An exposed β-sheet poses a double problem for a binder: it must cover the nonpolar side chains standing out from the surface while satisfying the polar groups that lose contact with water. The site here, on a DUF4440 domain-containing protein from Aquimarina, combined such strands with a loop bearing two aromatic rings. Nothing below was measured; structures and outcomes alike were computed.

Target sequence: MNAVDTIKELDHNWVQNYFNTDQKAFASYLHDDFTYTSNDYVFQKKEYLKHVALGKISVSAFDEEDIEITDFGYTALCKARVKNNTSKSDSQHKEFTLVWHFSGDEWKAIALYDNE

Starting minibinder, 93 residues: SEEEEEEEEEEIKEKYEELEELLENGEGGGPELVESFVELVIAELKFHGRDVNPEEIVKSIKKMSLKVLVRLAEFQVEYYKREEERRRRAARQ

Predicted structure:
């Protein structure tokens, strides 16, 4: 199975664990060195998970309107464009860049970036 | 053939060395890092028998922010070095 198809499945399952409020399963997809970057904030894995659990950070990839995955060998880039449907009225789209890493015999997410 | 594979592996090793040098010298931005990473990715995918679309690879890399590109490049170099060390240990037994 090629890396693109594998990562599509991983991304889907990761988002489903968020919706099912299975925090342990959700966290298991993240590399130990995972970082979240949004605007001027950078969170390590533990702090990111805490904010997600408290509902302060949503997992927007679950509203995938447009997903582009590029295989780089030992890393892969998953770029998703989703409609921002919280409070803000201007119906702006939000773009995410999720980086996956092949760590031995499995893929783990190592970075999540908000574009702008 | 084994000789062709060894030549390709050496070429890939040289590309990793070039990329690592760019990262270490603080050249984390600009066209040289983009070009070096693009060349490395294409070579790696071809060596492993994967489908390669160079235009799509270039487009994807050029869309990256500098932070993402540097992070990806650093991680690929670190992984390659771990795999190289693992192979050397296995050969020594």
């Amino acid at each position: 199975m090629n890396a693109v198809d594998t990562i599509k499945e991983l991304d889907h399952n990761w988002v489903q664990n968020y919706f099912n409020t299975d925090q342990k399963a959700f966290a298991s997809y993240l590399h130990d060195d995972f970082t979240y970057t949004s605007n001027d904030y950078v969170f390590q894995k533990k702090e990111y998970l805490k904010h997600v659990a408290l509902g302060k950070i949503s997992v927007s990839a679950f509203d995938e309107e447009d997903i582009e995955i590029t295989d780089f060998g030992y890393t892969a880039l998953c770029k998703a464009r989703v409609k921002n449907n919280t409070s803000k009225s201007d119906s702006q789209h939000k773009e995410f860049t999720l980086v996956w890493h092949f760590s031995g015999d499995e893929w783990k997410a190592i970075a999540l970036y908000d574009n702008e | 053939s084994e000789e062709e594979e060894e030549e390709e592996e050496e070429e890939i090793k040289e590309k990793y060395e070039e990329l690592e040098e760019l990262l270490e010298n603080g050249e984390g931005g600009g066209p040289e890092l983009v070009e070096s990473f693009v060349e490395l990715v294409i070579a790696e995918l071809k060596f492993h028998g994967r489908d390669v679309n160079p235009e799509e690879i270039v487009k994807s890399i050029k869309k990256m922010s500098l932070k993402v590109l540097v992070r990806l490049a650093e991680f690929q170099v670190e992984y390659y070095k771990r795999e190289e060390e693992r192979r050397r240990r296995a050969a020594r037994q």

A script chose the mutations and applied each set to the template, meaning the best design so far. Residues belong to the binder unless marked as the target's.

The first design made E44M in helix 2, where glutamate lay against target Y74. Predicted affinity was about level, and the template stood. Methionine touched target G73 as well as Y74, but a longer nonpolar side chain apparently offered no net advantage.

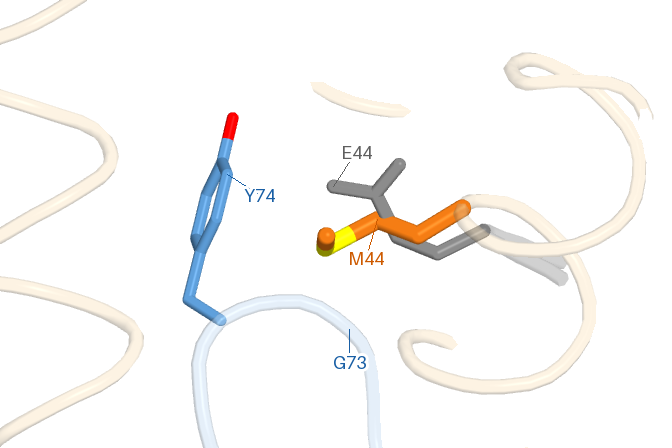
E44M beside target G73 and Y74, with the old side chain gray, the new one orange and target residues blue. In every panel, a dashed line is a polar contact in that particular model; only those that persist from model to model count as bonds in the text.

F75Q replaced a helix 4 ring that rested on target T75, H101 and I110. The mutation was expected to lower affinity and was dropped. The binder could not be placed reliably, but a flexible amide was plausibly a poor substitute for a broad nonpolar face.

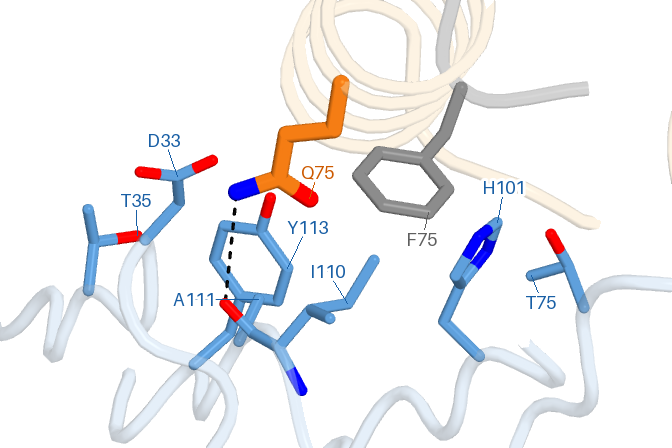
F75Q with nearby target residues, including T75, H101 and I110.

Next door, Q76Y changed a glutamine hydrogen-bonded to target T75. It seemed inconsequential for predicted binding and was not kept. Tyrosine preserved that bond, added one to the target F72 backbone and leaned on target Y74 and T75. F37 lost contact with target F72, perhaps offsetting these additions.

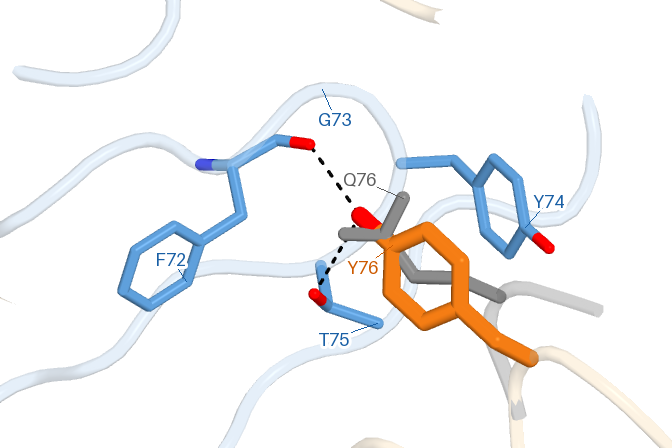
Q76Y beside target F72, G73, Y74 and T75.

R50V and R71Y replaced two arginines: R50, in a loop, formed a salt bridge with target D71, and R71, in helix 4, hydrogen-bonded to target T35. The pair gave a large loss of predicted affinity and was discarded. No dependable arrangement emerged. Valine cannot form a salt bridge, but either mutation could have been responsible.

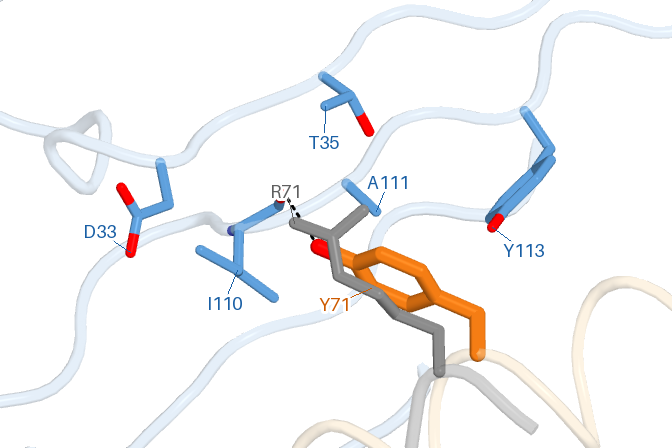
R71Y among target D33, T35, I110, A111 and Y113.

I61L altered a helix 3 contact with target F72, while F75Y added a hydroxyl to the ring on target T75, H101 and I110. Together they were expected to weaken binding, so the template stayed. The resulting geometry was uncertain. Burying a hydroxyl without a partner can be costly, though that mutation was not tested alone.

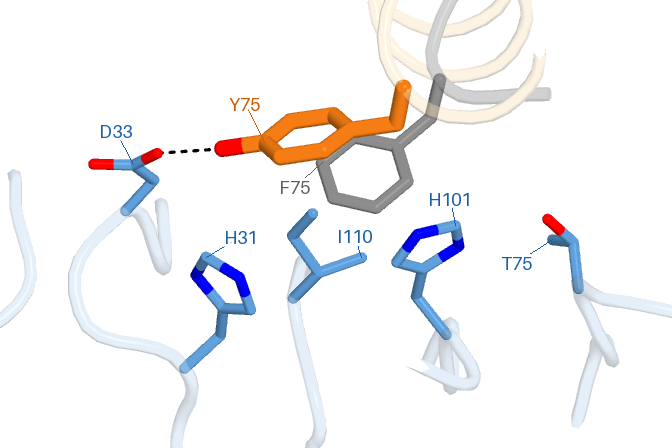
F75Y among target H31, D33, T75, H101 and I110.

E44T returned to the glutamate against target Y74. It appeared favorable to predicted binding, and this design became the template. Threonine touched target G73 and Y74, while Y16 and H48 settled against the latter, H48 adding a hydrogen bond. Since methionine had made the same direct contacts without benefit, the shorter threonine probably helped by letting its neighbors approach.

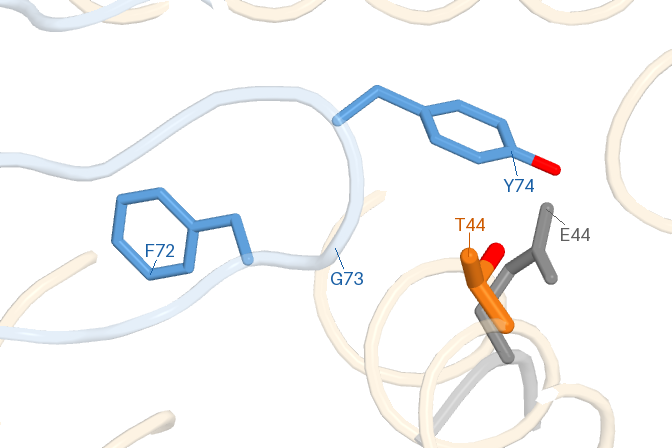
E44T beside target F72, G73 and Y74.

The next design combined V41S, V68Q and Q76E. V41 in helix 2 touched target F72, V68 in helix 4 touched target Y113, and Q76 now hydrogen-bonded to the backbone of target F72 and T75. Predicted affinity fell, and none was retained. S41 bonded to the target F72 backbone, Q68 stayed on target Y113, and E76 bonded to target Y74 and T75 but left F72. Added polarity near the aromatic loop may have cost more than these bonds repaid.

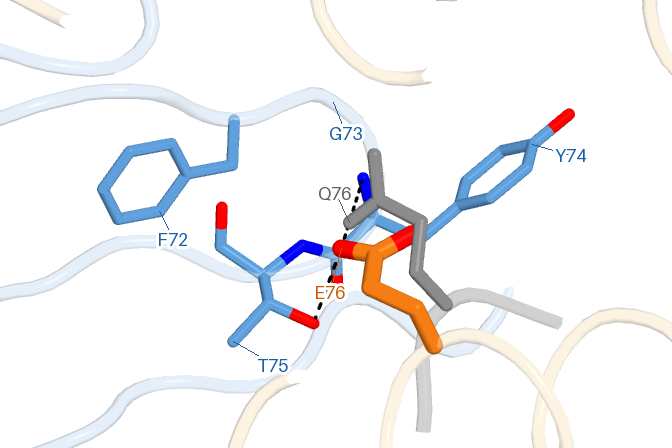
Q76E beside target F72, G73, Y74 and T75.

I57R changed a helix 3 residue that grazed target T70 and F72, and M64Y changed a loop residue lying on target F72 and L77. The pair was expected to lower affinity sharply and was set aside. With no trustworthy placement to inspect, crowding or charge near this nonpolar patch remained a guess.

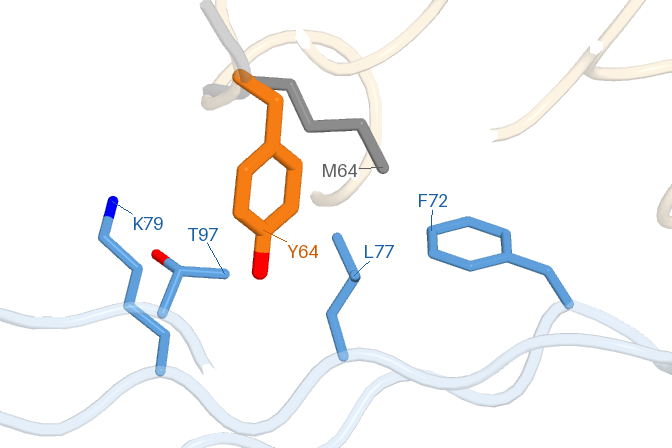
M64Y among target F72, L77, K79 and T97.

Q76E was then made alone, replacing the amide that bonded to the backbone of target F72 and T75. It seemed strongly unfavorable to modelled binding and was rejected. The complex was poorly defined. Glutamate ordinarily cannot donate a hydrogen bond to a backbone carbonyl, and its charge is expensive to bury, which may explain the loss. Why the earlier triple mutation suffered less was unclear.

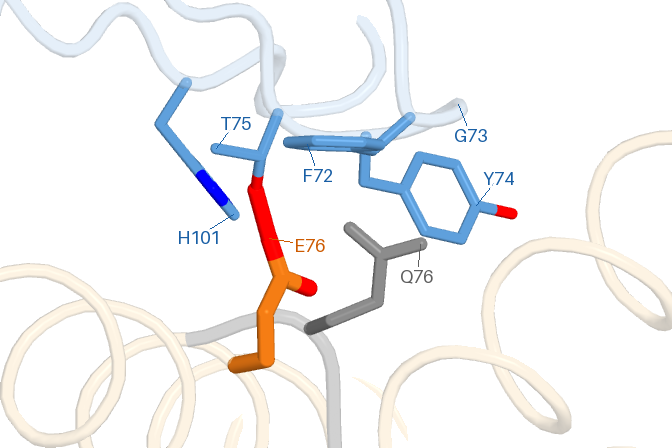
Q76E with target F72 through T75 and H101.

V41A shortened a side chain on target F72, and Y79G removed a helix 4 ring lying on target Y74, S103 and G104. The result was a large gain in predicted affinity, and both entered the template. Alanine still touched target F72, whereas glycine only skimmed the surface. Elsewhere, I57 met target F72 and R71 bonded to the backbone of target D33 and I110, although H48 and L72 gave up some packing. Removing bulk may have let the helices seat better, but neither mutation could be credited alone.

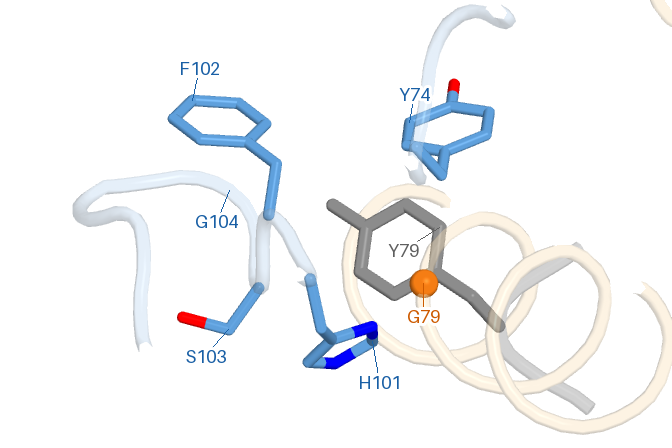
Y79G near target Y74 and H101 through G104.

Q76N shortened the glutamine, which now bonded to the backbone of target F72, Y74 and T75. It was expected to reduce affinity and was not adopted. Asparagine kept those backbone bonds but no longer lay against target F72; L45 also lost that ring, and F75 lost target H31. The shorter reach seemingly preserved bonding at the expense of packing.

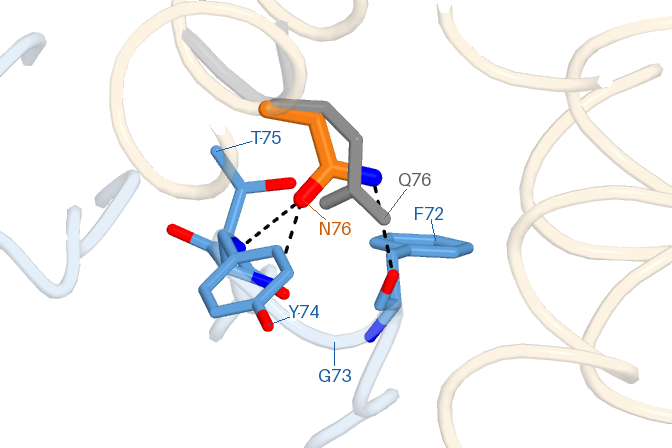
Q76N beside target F72, G73, Y74 and T75.

Farther along helix 4, R82Q replaced an arginine that just brushed target S103. It appeared to make little difference to predicted binding, leaving the template unchanged. Glutamine gained a hydrogen bond to target H101 while R86 lost one to the target G104 backbone, possibly an even trade.

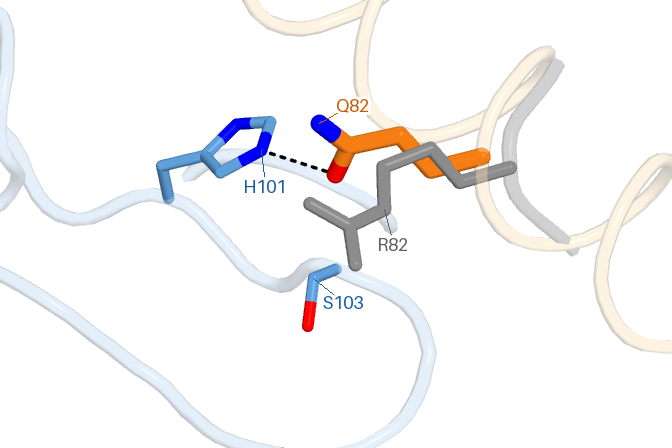
R82Q near target H101 and S103.

A41S changed the alanine on target F72, and K59R changed a helix 3 lysine with no lasting target contact. Predicted affinity was roughly at parity, and neither was carried forward. Serine stayed on the ring, and arginine formed a salt bridge with target E68. Exposed salt bridges often contribute little because water competes for both charges.

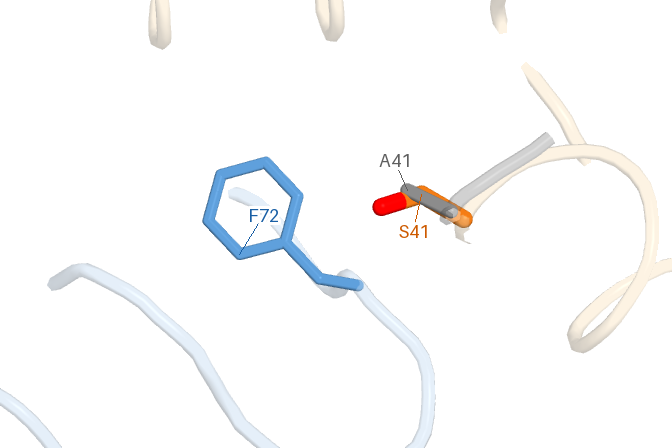
A41S beside target F72.

I57R, F75T and Y80K came together. I57 had rested on target F72, F75 on target H31, H101 and I110, and Y80 of helix 4 on target Y74. The set was expected to weaken binding greatly and was dropped. All the replacements still made contacts, but threonine did not reach target H31, and L72 and Q76 no longer packed against target F72. Poorer coverage of the site was a plausible shared cause.

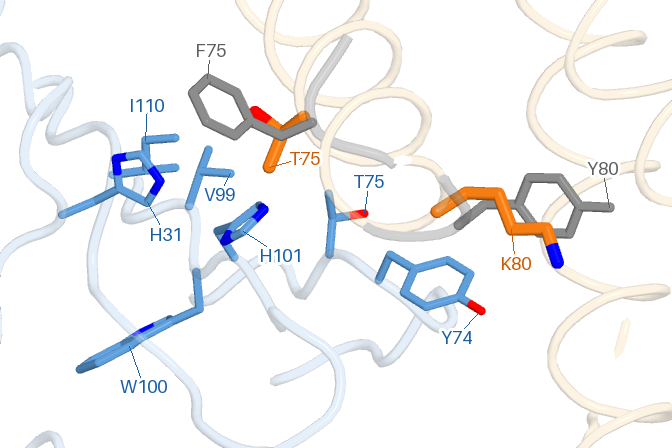
F75T and Y80K with target residues including H31, Y74, H101 and I110.

Another design joined S60T, I61L and V68Q. S60 in helix 3 hydrogen-bonded to target T70, I61 touched target F72, and V68 touched target Y113. The combination seemed favorable to predicted binding and became the template. Threonine kept the hydrogen bond and also reached target F72 and L77, while L61 and Q68 retained their predecessors' partners. E56 gained a bond to target T70, though K63 came near the like-charged target K79. Threonine's extra methyl group was an appealing explanation, but it was not isolated.

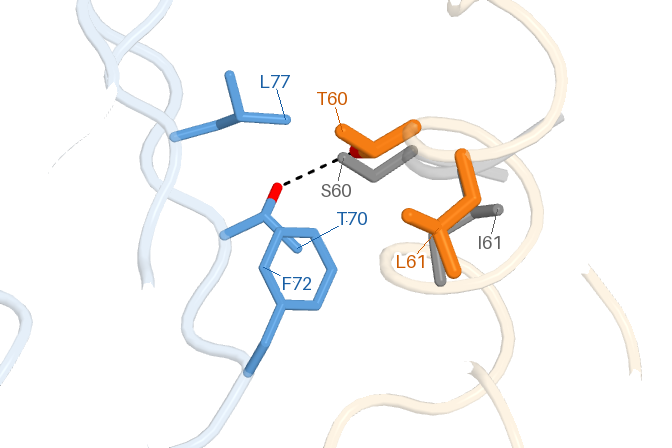
S60T and I61L beside target T70, F72 and L77.

Q76N was applied to this template, where glutamine still bonded to the backbone of target F72, Y74 and T75. It brought a loss of predicted affinity, so glutamine stayed. Again the hydrogen bonds survived while position 76 and L45 lost packing against target F72 and F75 left target H31, supporting the inference that reach mattered.

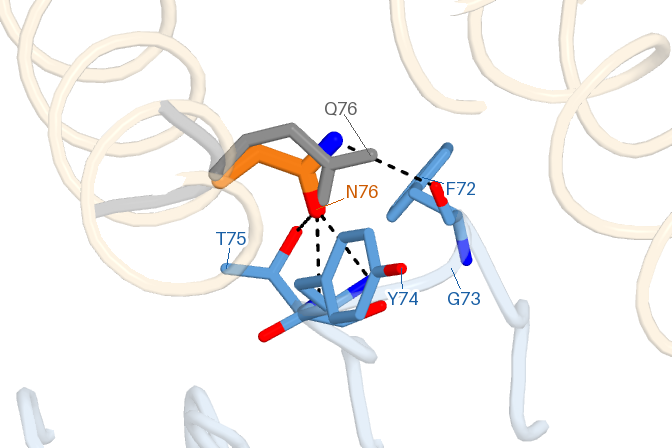
Q76N with target F72 through T75.

Q76N was also paired with R86E, changing that same backbone-binding glutamine and a helix 4 arginine that now had no steady partner. The pair was expected to lower affinity markedly and was rejected. The familiar packing losses recurred, E86 scarcely reached target G104, and E83 bonded to target Y74. Comparison with Q76N alone suggested an added cost from R86E, which the contacts did not explain.

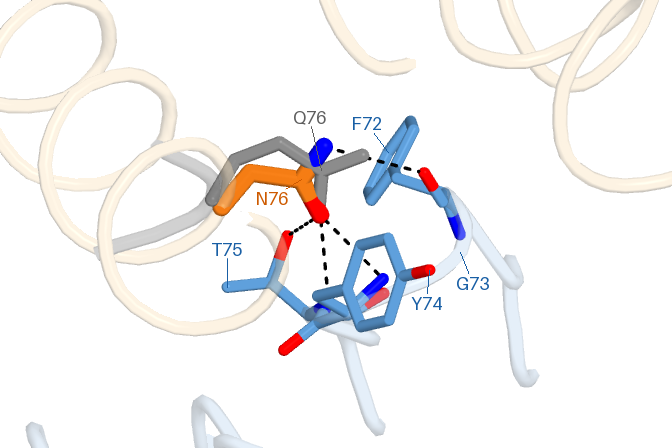
Q76N, from the design with R86E, beside target F72 through T75.

The best design overall carried V41A, E44T, S60T, I61L, V68Q and Y79G. Its predicted binding was far better than that of the starting design, and its interface was modelled with confidence.

Final sequence: SEEEEEEEEEEIKEKYEELEELLENGEGGGPELVESFVELAIATLKFHGRDVNPEEIVKTLKKMSLKQLVRLAEFQVEGYKREEERRRRAARQ

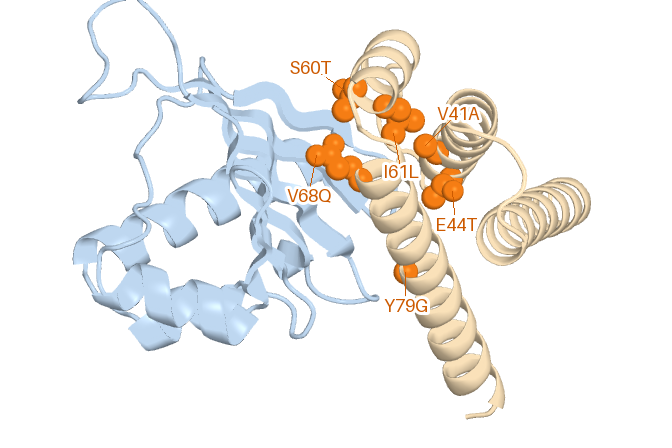
The whole final complex, with the target pale blue, the binder pale orange and side chains that differ from the start as orange spheres.

Taken together, the predictions favored a binder that closely enclosed the target's F72–Y74 loop. Nonpolar F37, A41, L45, I57, L61 and L72 surrounded target F72, while Y16, T44, H48 and Y80 met target Y74. Glutamine at 76 had the reach and chemistry to bond to the loop's backbone, although tyrosine was tolerated in the starting design. Phenylalanine suited position 75, over target H101 and I110. Arginines at 50 and 71 supplied a salt bridge and backbone hydrogen bonds, and threonine at 60 combined a hydrogen bond with packing.

The favored designs had small side chains at 41 and 44 and glycine at 79, though only position 44 was tested alone. The predictions argued against glutamate or asparagine at 76 and glutamine at 75. More tentatively, because the mutations came in groups, they also disfavored other polar replacements at 75, arginine at 57, tyrosine at 64, lysine at 80, glutamate at 86, and the joint loss of R50 and R71.